Changing a minibinder against Toxin Doc

Target, Toxin Doc from Micrococcales: MTFEHLSTSDLLFLFARVEGFRPLVRDLGALESAVERPKTTFGGHSLYPTLSLAAAALMEAINQNHPLVDGNKRLSWIGVAAMYALAGHRNPVVPSDDIVSLTLSVVQHELTLEEIAGELDRLLRKPDGNG

Starting binder: SILDELERELEEALKRGDKDGAVEIGVKMMREAFRRNGEDDPISEEALRKFFAEAYPHSAFLRGLARLMKKDPEAFKDLIQLLLANL

The two are predicted to dock like this:
């Protein structure tokens, strides 16, 4: 029990709080599908059992499903940052160049899910005290 | 502990649909986080109540906030202050 999943309403709420306006949803089903992807199970086991894998799955699904009229890249980062923040990783500010680079690589299918998860941990996870 | 009790009370308020109760518990959590951090530059009660009233329908996020408060009250305070800065 190391991290929280976000609902559709959580993401829209957080977008509005961060951006200062409500996003225009192009396809609610696409948004709901993206939100559910990190929760996928197979044979009773989570396909994305860690924070970084679940967050990577969310980011990938939002950018591939394009649920908003505009702001899908921003929504995906807001969702991922919120998941890490709720897990206690106090690193809510990520340089915009890093956000743009990672998001473009995701949109262009240049990274595996594991590579996306690795980049999210590099950008957002604080190292253990032993390391 | 106080943090365990606040988390439990929030969960109970959410389960029974008690919006006013959930809002009051959120405000108490934020006040406790300020107290623990030794800071006395408080957000107004009106702003906190408005935030938690707006967050109330988003129960998965609120439960996540309650768990964060128990784990790291300073991170809880910082996250909510960040979200309030855009109002």

All structures and binding outcomes here are computational predictions, and none comes from an assay.

1. With the starting binder as the template, what does F51->G/L87->G do? The variant is predicted to bind much more weakly and cannot be placed reliably on the target. Binder F51 grazed target F13 and R17, while L87 lay against R17. Glycine removes both side chains and may also loosen the helix at 51. The template stands.

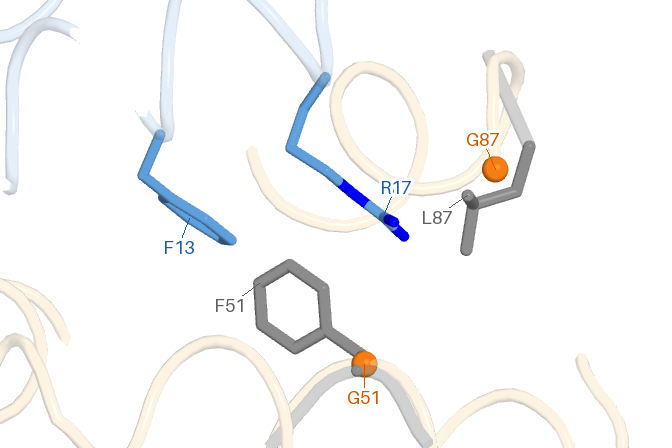
F51->G/L87->G near target F13 and R17, with old side chains gray, new ones orange and target residues blue. Dashes in these pictures mark polar contacts in a single prediction; the text follows the consensus of the predictions, so the two can differ.

2. How does F51->L/A60->N/L83->F fare? Predicted binding is much weaker, so the template stays. Binder F51 skimmed target F13 and R17, A60 skimmed D10, and L83 rested on L14. A rigid ring may fit poorly at 83, but the modelled complex is too uncertain to tell.

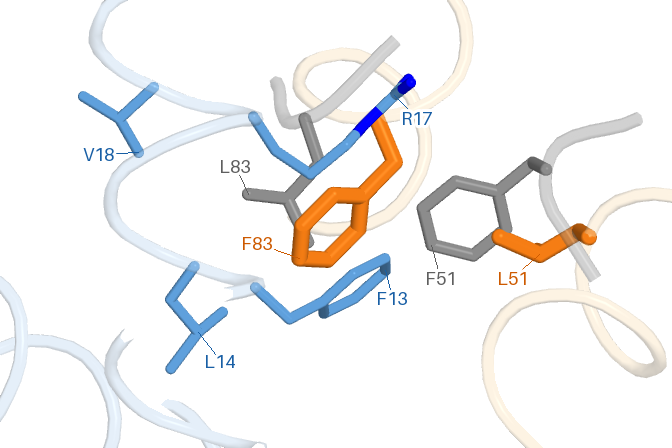
L83->F and F51->L beside target F13, L14, R17 and V18.

3. What follows from A60->S/L79->Y? This variant is predicted to bind more tightly. Where alanine only brushed target D10, serine donates a hydrogen bond to it. Binder L79 touched target A85, and the larger tyrosine covers A82 as well. Either gain could explain the result, and both changes enter the template.

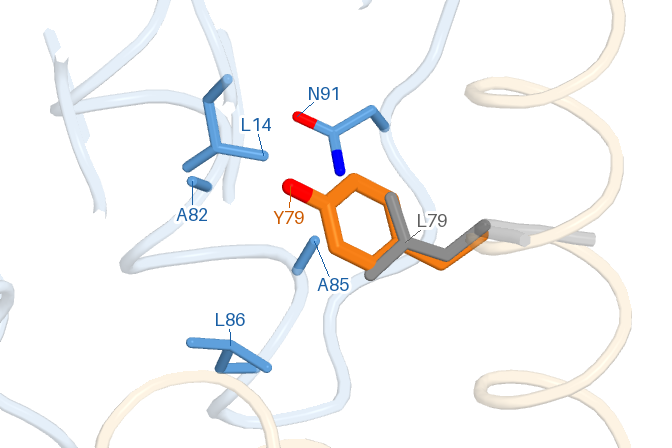
L79->Y among target L14, A82, A85 and L86.

4. Does A55->E/L87->K help? No, the variant is predicted to bind much more weakly and is set aside. Binder E55 touches target F13 as alanine did, but brings a charge against a nonpolar ring, which is probably costly. K87 gives up leucine's faint contact with target V18, and binder F61 loses F13.

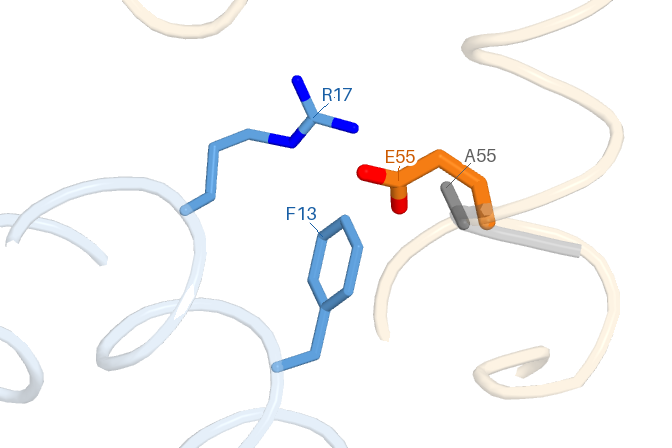
A55->E next to target F13 and R17.

5. What about L83->I/L84->V? Weaker binding is predicted, and the template is kept. Binder L83 nestled against target L14 and R17, while its backbone hydrogen-bonded to R17. Isoleucine retains only the hydrogen bond, perhaps because its shape reaches less far. V84 turns a glancing contact with R17 into a backbone hydrogen bond, apparently without making up the loss.

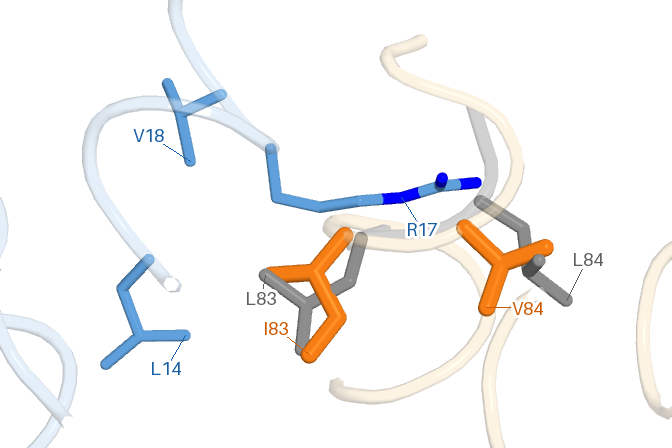
L83->I/L84->V facing target L14, R17 and V18.

6. Where does L68->V/D72->T/L87->E lead? It leads to much weaker predicted binding and is dropped. Binder V68 still meets target L86, T72 forfeits a salt bridge to K126, and E87 gains one to R17. Binder L82 picks up target V18, but F51 loses R17, F61 loses D10 and L65 loses L86. The new charge pair seems not to repay the disturbed packing.

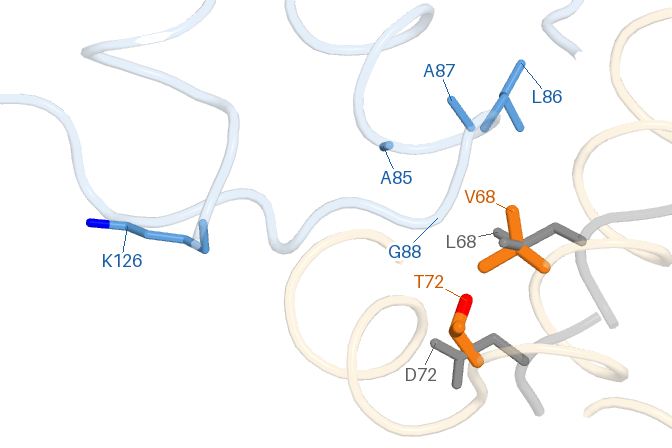
L68->V and D72->T near target L86, G88 and K126.

7. Does E11->I/K71->R make a difference? Predicted binding is about the same, so the template is retained. Binder position 11 makes no lasting contact with either side chain. K71 hydrogen-bonded to the backbone of target A87, and arginine uses that of L86 instead, plausibly an even trade between two long, positive donors.

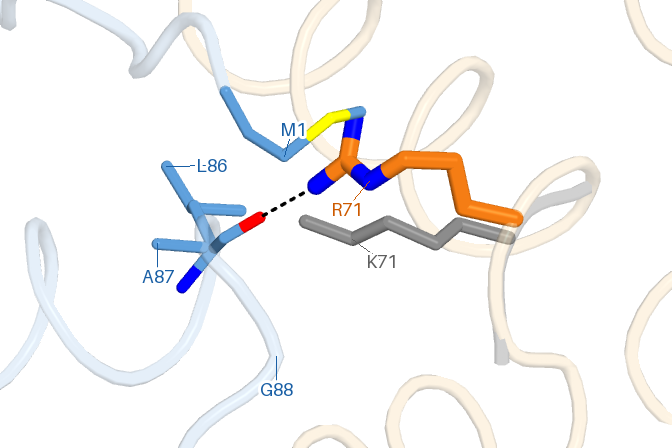
K71->R beside target L86, A87 and G88.

8. How does the template respond to A55->G/Y79->V? The variant is predicted to bind far more weakly, with no dependable placement, and is discarded. Binder A55 had its methyl group on target F13, and Y79 covered A82 and A85. Shrinking both probably leaves gaps, and neither glycine nor valine is a good helix former.

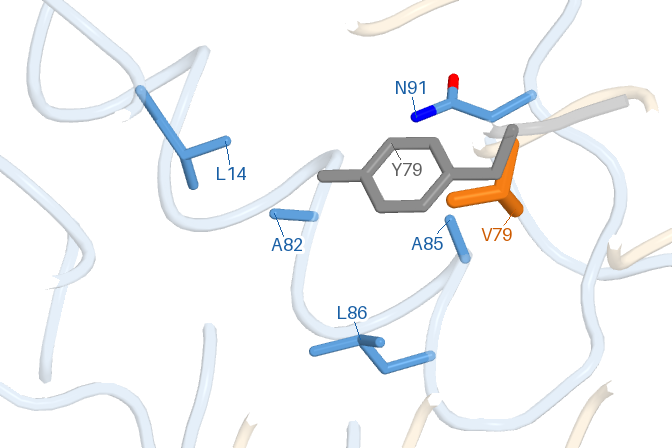
Y79->V opposite target A82, A85 and L86.

9. What comes of F61->L/G64->A/D72->S? Tighter binding is predicted, and this variant becomes the template. Binder L61 keeps target F13 and L14 while giving up phenylalanine's contacts with D10 and L86. A64 settles against target E4 and L86, which glycine hardly reached, and may steady its helix. Binder L68 gains target A85. S72 loses the salt bridge to K126, and binder H58 loses a hydrogen bond to the backbone of S9. A closer nonpolar fit may outweigh these polar losses.

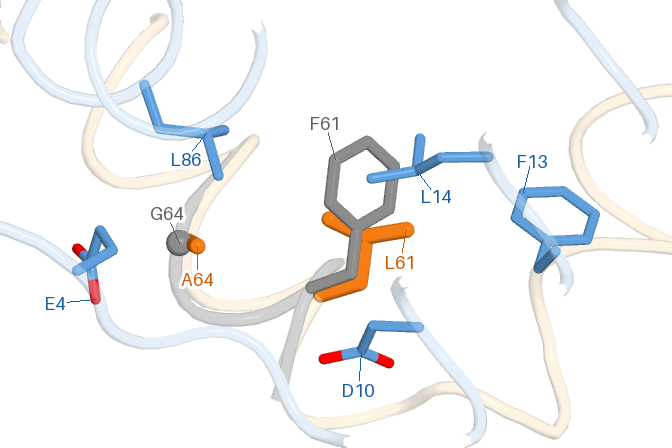
F61->L and G64->A against target E4, D10, F13, L14 and L86.

10. What is the effect of E54->L/A85->K? The variant is predicted to bind more tightly, and both changes are carried forward. Binder E54 formed a salt bridge with target R17, whereas leucine leans on F13. Binder position 85 makes no lasting contact before or after. Binder L68 loses target A85, and L83 loses its hydrogen bond to R17. Covering the aromatic ring may be worth more than the charge pair, though the lysine could contribute indirectly.

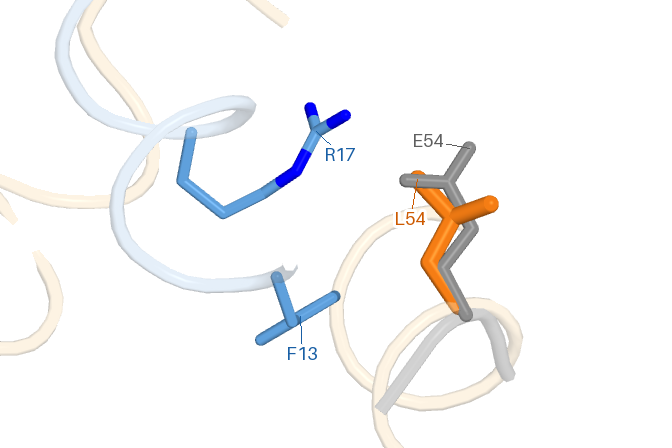
E54->L beside target F13 and R17.

11. How does A55->P/K77->L turn out? Predicted binding falls sharply, leaving no trustworthy complex, and the template is unchanged. Binder K77 sat near the like charge of target R90, a repulsion leucine should remove. However, proline replaces the alanine touching target F13 and lacks the backbone NH a helix needs, making it the likelier cause.

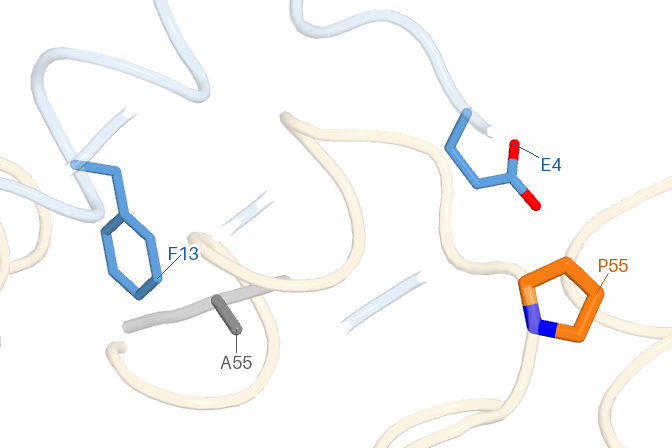
A55->P with target E4 and F13, the variant overlaid on the template's pose.

12. What happens with L68->S/L83->R? This variant is predicted to bind much more weakly and is not kept. Binder S68 stays by target L86 and hydrogen-bonds to the backbones of A85 and L86. R83 abandons target L14 and R17, only skirting V18, N91 and P92. Binder H58, K71 and S72 gain hydrogen bonds, but F51, L61 and Y79 lose packing. These polar contacts appear to be poor substitutes for buried leucines.

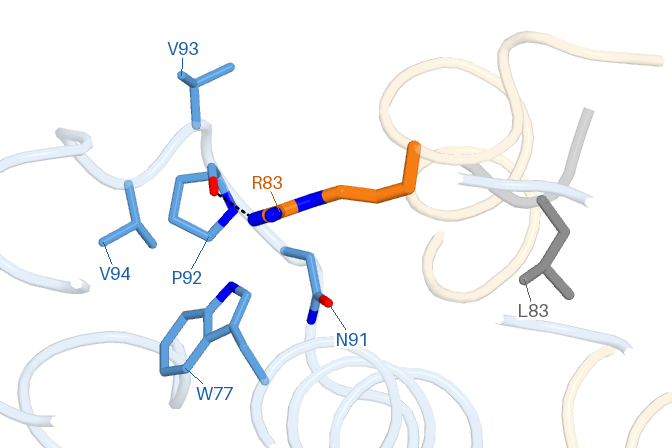
L83->R near target W77, N91 and P92, the old binder overlaid on the new pose.

13. Is H58->R/L68->W an improvement? No, much weaker binding is predicted, with the binder's position unresolved, so the template holds. Binder H58 lay against target S9 and F13, and L68 against L86. Both replacements are larger and may crowd these sites, though their effects cannot be separated.

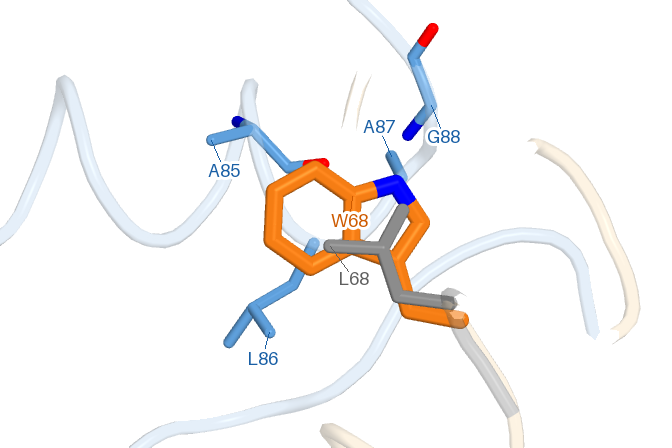
L68->W beside target A85, L86, A87 and G88.

14. What does R67->N/A75->W/N86->W bring? The variant is predicted to bind far more weakly, lacks a credible pose and is dropped. Asparagine cannot reproduce binder R67's salt bridge with target E4. Binder A75 sat against target G88, while N86 touched G20 and hydrogen-bonded to the backbone of V18. So close to the target's main chain, tryptophans may not fit.

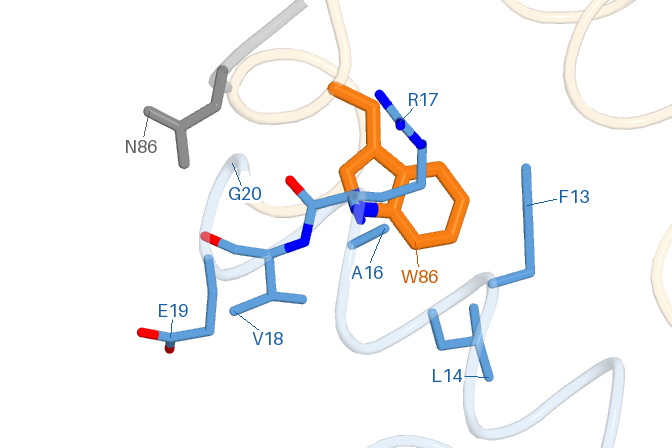
N86->W near target R17, V18 and G20, the variant overlaid on the template's pose.

15. How does L68->M/E74->D/A75->G compare? It is predicted to bind more weakly, and the template remains. Binder M68 preserves the contact with target L86. D74, shorter than glutamate, loses the salt bridge and packing with R90, and G75 loses alanine's contact with G88. Binder Y79 also slips off L86. New contacts from binder L61, P73 and D78 apparently do not compensate.

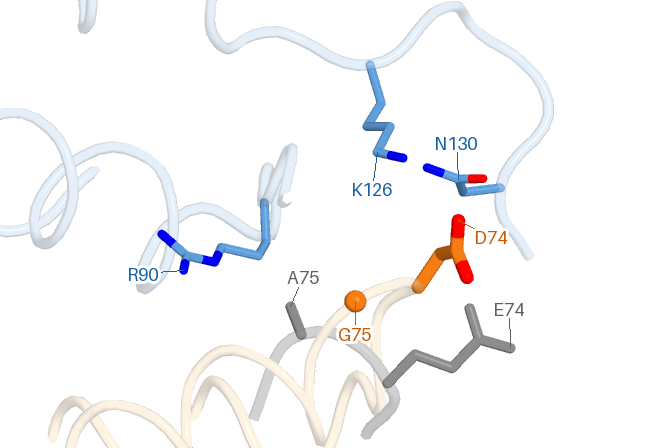
E74->D and A75->G near target R90, K126 and N130, the old binder overlaid on the new pose.

16. What results from L61->N/D78->W? Binding is predicted to be much weaker, with no clear arrangement of the complex, and neither change is adopted. Binder L61 fitted against target F13 and L14, a greasy site ill suited to an amide. Tryptophan removes binder D78's salt bridge to target R90. Either loss could be responsible.

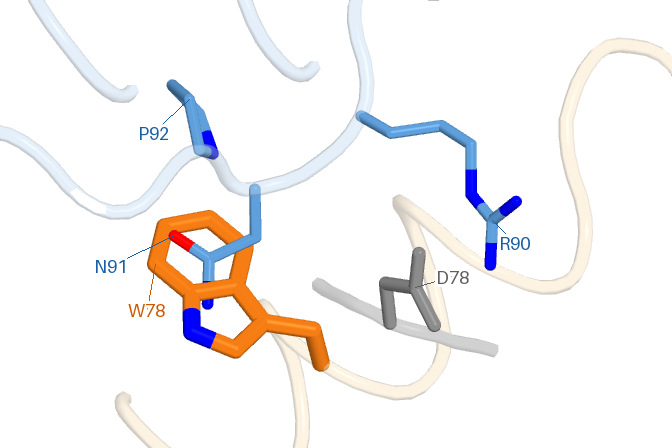
D78->W by target R90, N91 and P92, the variant overlaid on the template's pose.

17. And L65->Q/L83->I? The variant is predicted to bind much more weakly and is passed over. Polar Q65 scarcely reaches target L86, where leucine sat firmly, and I83 keeps L14 but not R17. Binder H58 gains a hydrogen bond to target S9, while F51 loses R17, L54 loses F13 and S60 loses D10. That spread suggests a shift of the whole binder.

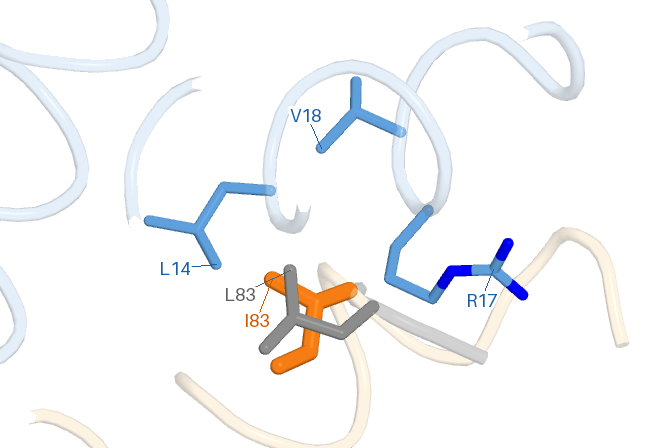
L83->I opposite target L14, R17 and V18.

18. What does L68->A/D78->E/L83->Y do? Much weaker binding is predicted, so the template stands. Binder A68 still touches target L86, though with less surface to offer. E78 keeps aspartate's charge but loses the salt bridge to R90. Y83 adds target V18 to L14 and R17, while binder Y79 moves from A82 and L86 toward A81 and N91, and F76 gains target A85. The extra ring may displace its neighbor.

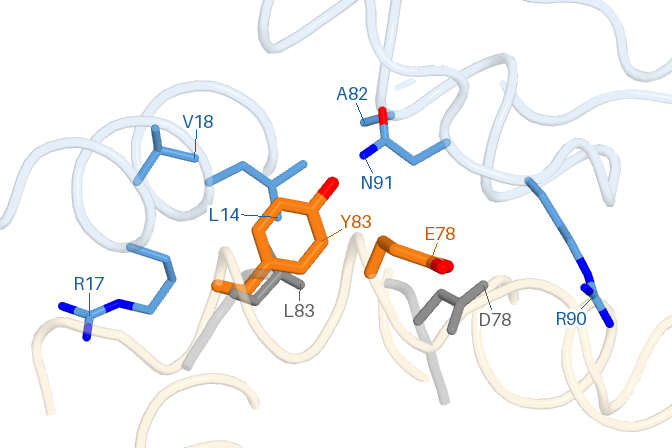
L83->Y and D78->E among target L14, R17, V18 and R90.

The best design is variant 10, which carries E54->L/A60->S/F61->L/G64->A/D72->S/L79->Y/A85->K. It has a confidently modelled interface and is predicted to bind much more tightly than the starting binder.

Its sequence: SILDELERELEEALKRGDKDGAVEIGVKMMREAFRRNGEDDPISEEALRKFFALAYPHSSLLRALARLMKKSPEAFKDYIQLLLKNL

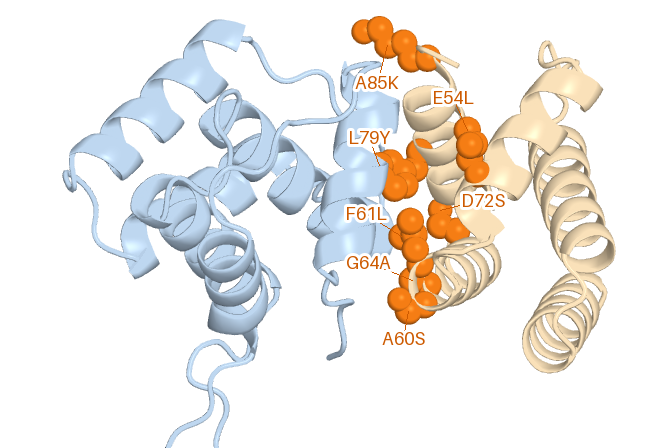
The final complex, with the target pale blue, the binder pale orange and side chains that differ from the start as orange spheres.

The predictions favor a close nonpolar fit over two patches of Toxin Doc. Around target F13, L14 and R17, that means binder F51, L54, A55, H58, L61 and L83. Over target A82, A85 and L86, it means A64, L65, L68 and Y79. Every variant replacing binder A55, L68 or L83 is predicted to bind more weakly, although other changes always accompany those replacements.

At the rim, the favored design has a small hydrogen-bond donor at 60 for target D10, arginine at 67 for E4, and glutamate at 74 and aspartate at 78 for R90. Binder position 71 appears to accept lysine or arginine against the target's backbone. A75 and N86 suit the close approaches to target G88 and G20.

The predictions argue against charged or polar replacements on the nonpolar patches, glycine or proline at binder 55, and bulky rings at 68, 75, 83 or 86. They also disfavor giving up well-fitted packing for an extra hydrogen bond or salt bridge.